# Design review: a minibinder for an archaeal PIN domain-containing protein

The target is a PIN domain-containing protein from Archaea.

Target sequence: MIRCVLDTSVIVKSLFIPSKSLSEEVYKREMETHKKCVFIVKKIEEDDVEIFIPKVCVVETAAVVRRLANKALSVKISNGILDSYEVIDEMLIFDSAWEIAVKTGCSGFDSYFIALAKIKKAALFTDDGGSHHHAKKTGVDSILIRNTEFADIEKFILE

Starting binder: DESEDVEFYKELMKEFIKFVKENGLDDDVYEELEDLLEEFNEVIDEAEESDDDATEDELWEFRQEIVFLVVTKSITFRSVIRQ

Structure prediction before any mutation:
């Protein structure tokens, strides 16, 4: 069974389809990213993937969903994540995150996602290029969704 | 292509309905999903007969509704299944 850490961007992009107001080229790219994120979340539902997240992911997801949709959906999704995913207390991650931040200079929240992936020997799924860059520098197996073909995501999850 | 996108959401619904049925999950959720899929198929059929903007907007709104429903239920069903 594959183990992964989801960055907040993956959860959020699974929930929202791109705006029709985007240029055709941008819309197509963002739609493909969205579909990949939906696939990943669906595979978590099918129990094909072990998922770990730091507590801050719950807060970030709640905030973004509140802004892009409404309070009711924000409550439902953040509670669902908290109850369904293995949410790891930052106290358990802190020392490793601190070490990673000192060694690489990545942002504070990135350090928690990356450290958790390292602790759990899990792949990091993200659509944030900065998070991906720093994760690779630490030796974490990082998947940048926008740059990974759908077929390659399928192979990764199913192997 | 918009027809490829529509097919993606149609298949997403069908696979999710199958998952719900196979795991013996709540009958009310199952009925809600089947009703939504039937409505979506009706809007798809109307869109194939008409090119007007109102039909395309309705098809767009259904895709967002489908995604919210499937993703939200996927998360909540995982909690129930793993108990």
């Amino acid at each position: 069974m594959i183990r992964c850490v989801l960055d907040t961007s993956v959860i959020v992009k699974s929930l929202f389809i791109p705006s029709k107001s985007l240029s055709e080229e941008v819309y197509k790219r963002e739609m493909e990213t969205h579909k990949k994120c939906v696939f990943i979340v669906k595979k978590i539902e099918e129990d094909d993937v072990e998922i770990f997240i730091p507590k801050v992911c719950v807060v970030e997801t709640a905030a973004v969903v509140r802004r892009l949709a409404n309070k009711a959906l924000s409550v439902k999704i953040s509670n669902g994540i908290l109850d369904s995913y293995e949410v790891i207390d930052e106290m358990l991650i802190f020392d490793s995150a601190w070490e990673i931040a000192v060694k690489t200079g990545c942002s504070g929240f990135d350090s928690y996602f990356i450290a958790l992936a390292k602790i759990k020997k899990a792949a990091l799924f993200t659509d944030d290029g900065g998070s991906h860059h720093h994760a690779k520098k630490t030796g974490v197996d990082s998947i940048l969704i926008r740059n990974t073909e759908f077929a390659d995501i399928e192979k990764f999850i199913l192997e | 292509d918009e027809s490829e996108d529509v097919e993606f959401y149609k298949e997403l619904m069908k696979e999710f309905i199958k998952f719900v049925k196979e795991n013996g999950l709540d009958d009310d959720v199952y009925e809600e999903l089947e009703d939504l899929l039937e409505e979506f198929n009706e809007v798809i059929d109307e869109a194939e007969e008409s090119d007007d903007d109102a039909t395309e907007d309705e098809l767009w709104e259904f895709r967002q509704e489908i995604v919210f429903l499937v993703v939200t239920k996927s998360i909540t069903f995982r909690s129930v299944i793993r108990q």

All structures and binding outcomes here are computed predictions, not assay results.

## 1. Q64R, I75D and S79A

Together, Q64R and I75D in binder helix 3 and S79A in the following loop are predicted to be deleterious. Neither the start nor this mutant docks reliably, so contacts cannot explain the decline.

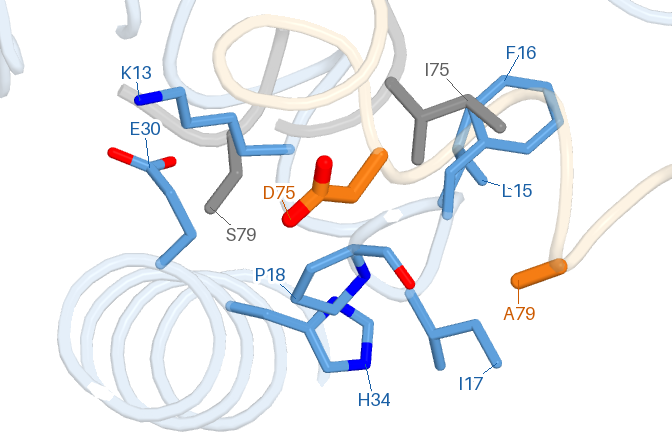
I75D and S79A near target L15, F16, I17 and H34, with the old binder overlaid on the new pose (old side chains gray, new orange, target residues blue). Each close-up shows one of several predicted models, with close polar atoms joined by dashes; the discussion ignores those that don't recur across predictions.

## 2. V67R

V67R, also made in the starting design, has a negative predicted effect. A long cationic side chain replaces a small hydrophobic one on helix 3, and the binder's placement remains uncertain.

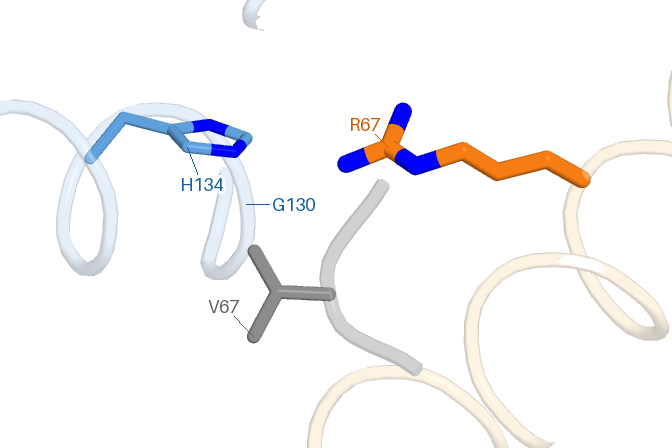
V67R near target G130 and H134, with the old binder overlaid on the new pose.

## 3. Q64L

Q64L is predicted to be damaging. Exchanging this helix 3 amide for a hydrocarbon removes its capacity to hydrogen-bond and yields no dependable binding mode.

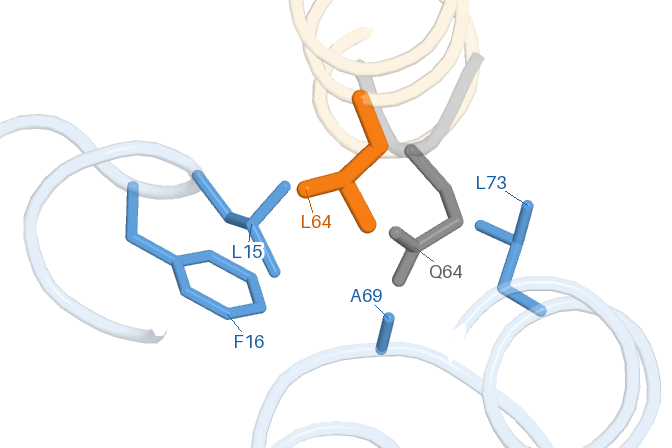
Q64L near target L15, F16 and L73, with the old binder overlaid on the new pose.

## 4. V67F

The predicted effect of V67F is negative. An aromatic ring here settles the binder no more than arginine does, and the start remains the best design so far.

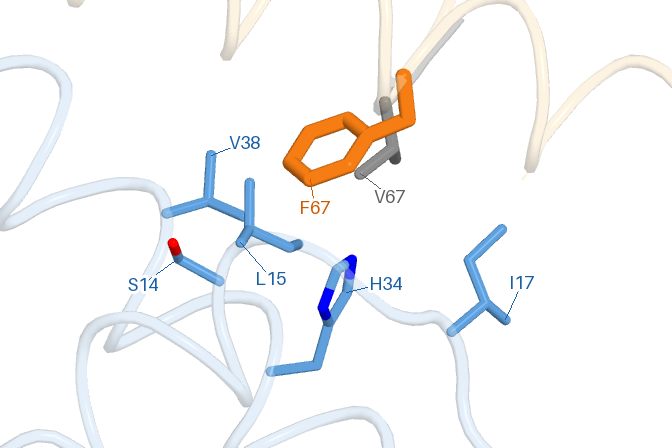
V67F among target L15, I17, H34 and V38.

## 5. Y9H

Y9H, in helix 1, is predicted to be strongly beneficial and is carried forward. The binder now adopts a well-defined pose, with H9 resting against target I17 and M31 and hydrogen-bonding to target H34. A compact ring with polar nitrogens plausibly suits this partly hydrophobic patch, though there is no reliable starting pose for comparison.

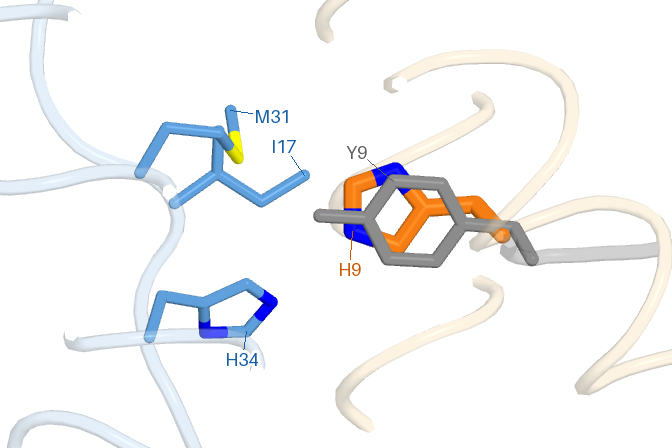
Y9H beside target I17, M31 and H34.

## 6. E56D, K73P and I75E

Adding E56D, K73P and I75E to helix 3 is predicted to be severely damaging. In the best design so far, binder E56 grazes target K20, and binder K73 forms a salt bridge with target E45. Binder I75 nestles among target L15, V41, I77, G80 and I81.

The mutant has no settled pose. Proline may disrupt the helix, and glutamate probably suits the hydrophobic pocket poorly, but neither effect is isolated.

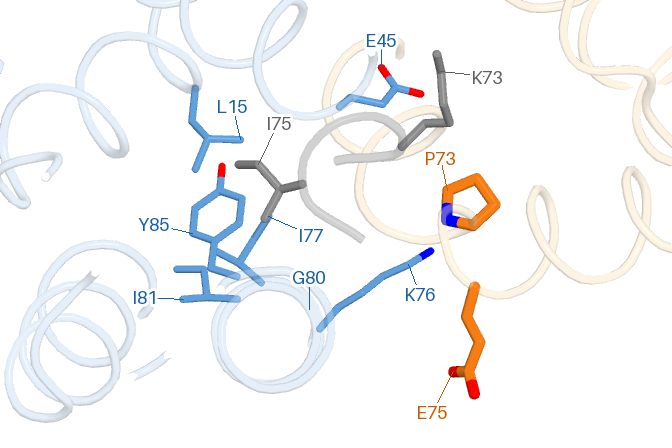
I75E and K73P near target L15, E45, I77 and I81, with the mutant overlaid on the earlier pose.

## 7. F8M, E15Q and S74R

Combining F8M, E15Q and S74R has a large negative predicted effect. Beforehand, helix 1 lays F8 against target K35 and V38 and pairs E15 with target K42, while S74 on helix 3 hydrogen-bonds to target E45. Afterwards, docking is unreliable. The lost ring, the lost salt bridge or arginine's bulk could each contribute.

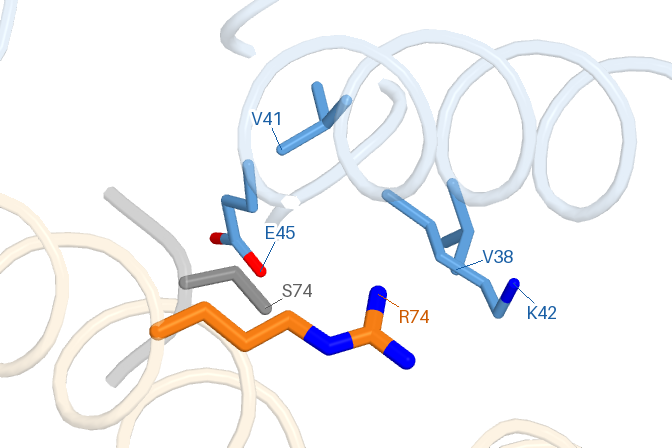
S74R near target V41, K42 and E45.

## 8. E15W, S74V and R78K

The mutant carrying E15W, S74V and R78K is predicted to be deleterious. Binder W15 trades the salt bridge with target K42 for packing against K42 and E46 and a hydrogen bond to E46. Binder V74 touches target V41 and E45 but lacks serine's hydrogen bond. In the binder's tail, K78 leaves target S84 for E45 and a salt bridge with D47.

Binder K73 also loses its salt bridge with target E45. The new contacts apparently fail to repay these losses.

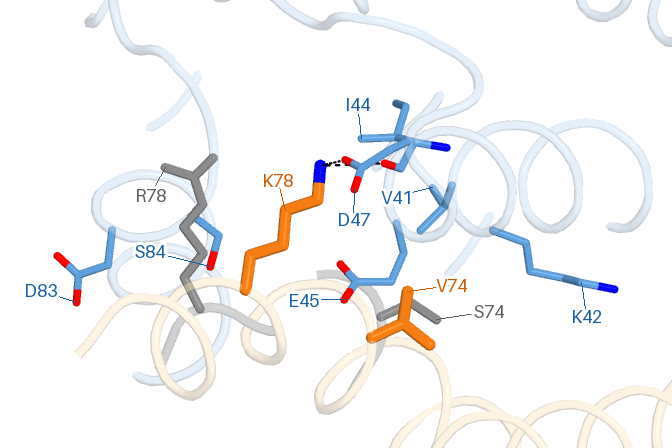
R78K and S74V near target V41, E45, D47 and S84.

## 9. R78K

On its own, R78K is predicted to be highly damaging. Binder R78 lies against target S84, with a backbone hydrogen bond between them, whereas lysine leaves the pose uncertain. Charge alone seems insufficient, although the contacts do not explain why the previous mutant keeps a pose with the same lysine.

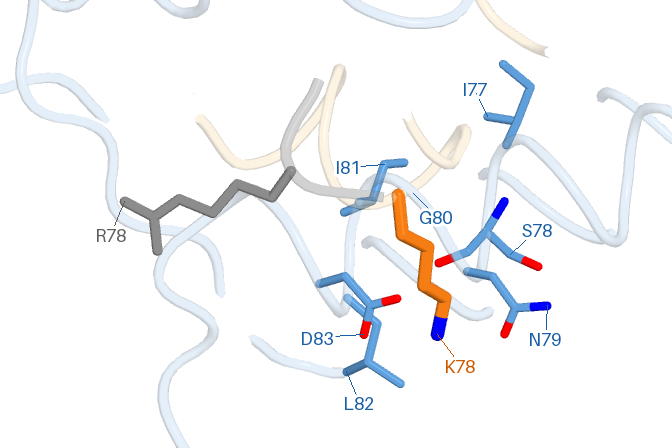
R78K near target N79, G80 and D83, with the mutant overlaid on the earlier pose.

## 10. V67L

For V67L, the predicted effect is strongly negative. Binder V67 fits against target L15, I17 and H34, and leucine exchanges the I17 contact for target F16. One helical turn away, binder V71 loses target S14 and V38, suggesting that the larger side chain disturbs a close fit.

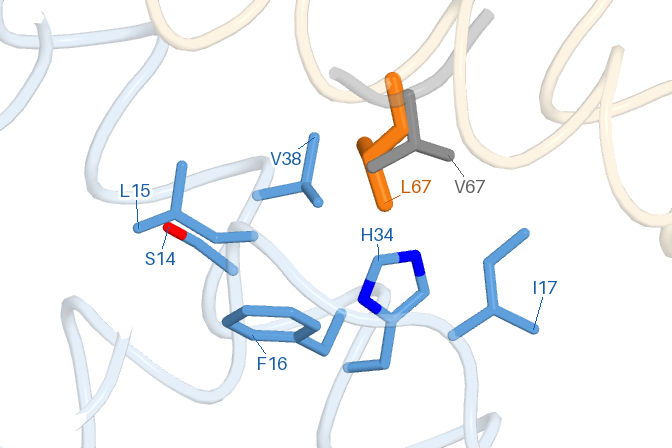
V67L among target L15, F16, I17 and H34.

## 11. E56L

E56L is predicted to be markedly deleterious. Glutamate only brushes target K20, and leucine finds no lasting partner. On helix 1, binder D5 loses target M31 and its salt bridge with target K35, while binder F8 and L12 gain target Y27. Lost attraction to K20 may matter, but the local contacts hardly explain so large a decline.

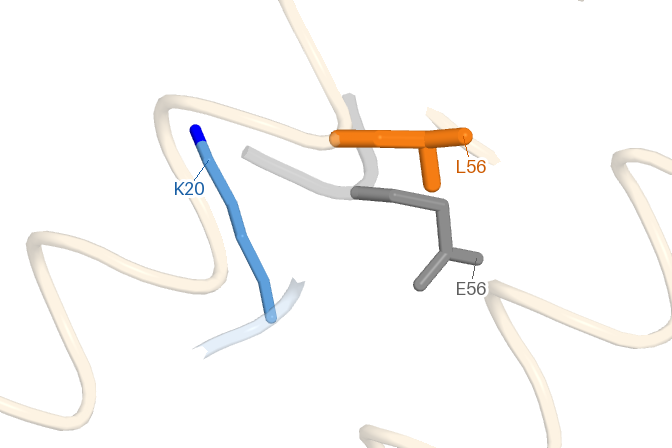
E56L beside target K20.

## 12. T76E

T76E has a sharply negative predicted effect. Binder T76, just beyond helix 3, sits against target G80, and the mutant no longer docks convincingly. The close approach that glycine allows may leave little room for a longer, charged side chain.

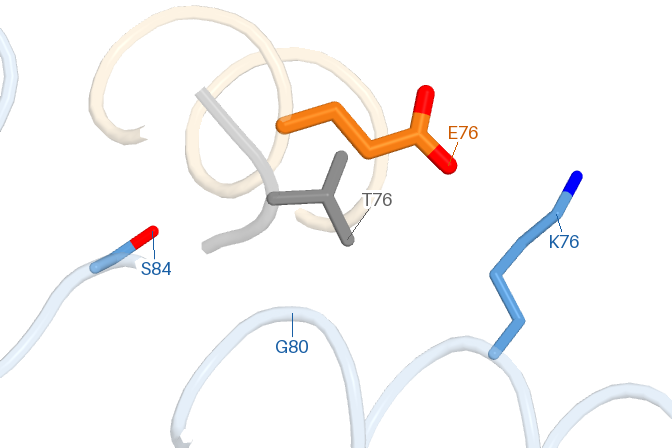
T76E near target K76, G80 and S84.

## 13. H9Y, F68L and S74M

The reversion H9Y, combined with F68L and S74M, is predicted to be very damaging. Binder Y9 keeps histidine's contacts, including the hydrogen bond to target H34, so those alone cannot explain histidine's earlier advantage. On helix 3, L68 retains target F16 and L73 and adds L15. Binder M74 lies along target K42 and E45 without serine's hydrogen bond, and binder V67 loses target L15. No single mutation can be blamed.

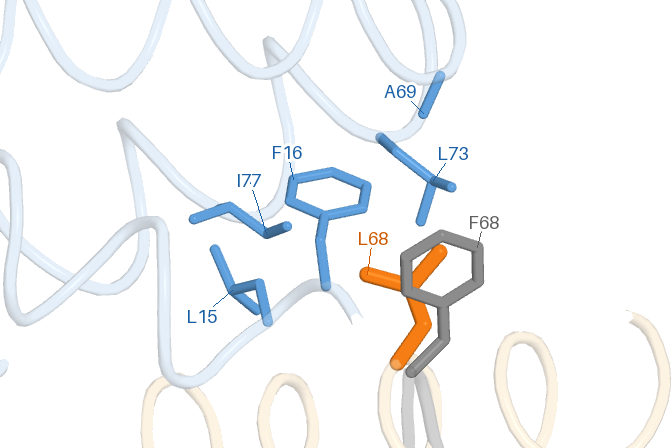
F68L near target L15, F16 and L73.

## 14. W60Y

W60Y is predicted to be strongly deleterious. On helix 3, W60 covers target I17 and K20, and with tyrosine the binder's placement becomes uncertain. The smaller ring may supply too little hydrophobic surface in this background. The Y9H mutant remains the best design so far.

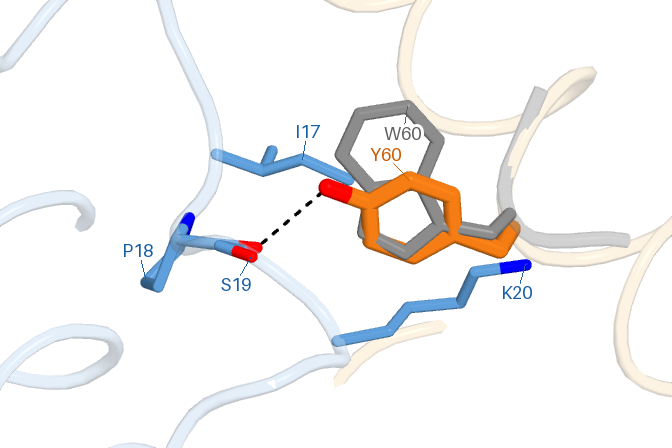
W60Y beside target I17, P18, S19 and K20.

## 15. W60Y, R63F and T72I

Together, W60Y, R63F and T72I are predicted to be advantageous, and all are kept. Binder Y60 retains target I17 and K20 and adds a hydrogen bond to the backbone of target P18. Where binder R63 only skims target I17, Y27 and M31, F63 packs against I17 and M31. Binder I72 meets target K76 and I77, as threonine does.

Since W60Y alone is damaging, one or both of its helix 3 partners appear to compensate, perhaps through added hydrophobic packing. The pose also shifts: binder F8 gains target E24 and Y27, while binder D5 gives up its salt bridge with target K35 and approaches the like-charged target E24.

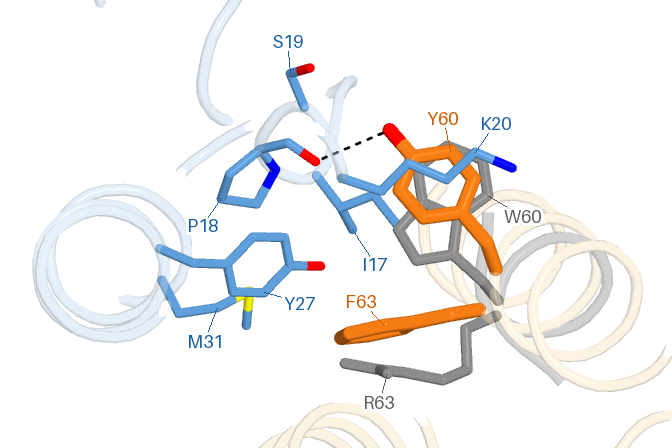
W60Y and R63F near target I17, P18, K20, Y27 and M31.

## The resulting design and what the target favors

Mutant 15 is the best overall. It carries Y9H, W60Y, R63F and T72I, has a confidently modelled interface, and is predicted to be far better than the start.

Final binder: DESEDVEFHKELMKEFIKFVKENGLDDDVYEELEDLLEEFNEVIDEAEESDDDATEDELYEFFQEIVFLVVIKSITFRSVIRQ

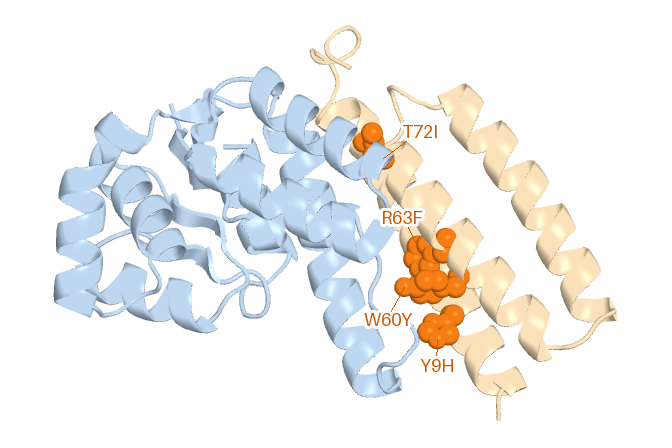
The final complex, with the target pale blue, the binder pale orange and the side chains changed by Y9H, W60Y, R63F and T72I as orange spheres.

The predictions favor a largely hydrophobic face on binder helix 3. Y60 and F63, introduced together with I72, place aromatic rings against target I17, while binder Q64 hydrogen-bonds to the target backbone at L15 and I17. Compact valines at binder positions 67 and 71 meet target L15. Binder F68 covers target F16 and L73, and binder I72 and I75 reach target I77.

On helix 1, histidine is favored at position 9, which in the final pose joins binder F8 and L12 around target Y27. Binder F16 and F19 extend the aromatic packing across target M31, K35, V38 and F39. Polar contacts complete the interface: binder D57 pairs with target K20, and binder D28 and S74 with target K42.

The predictions disfavor larger side chains at binder position 67, leucine at 56 or 64, glutamate at 76, and either R78K or W60Y alone. Proline at 73, replacements for S74 and acidic residues at 75 also look unfavorable, though that evidence comes only from combined mutations.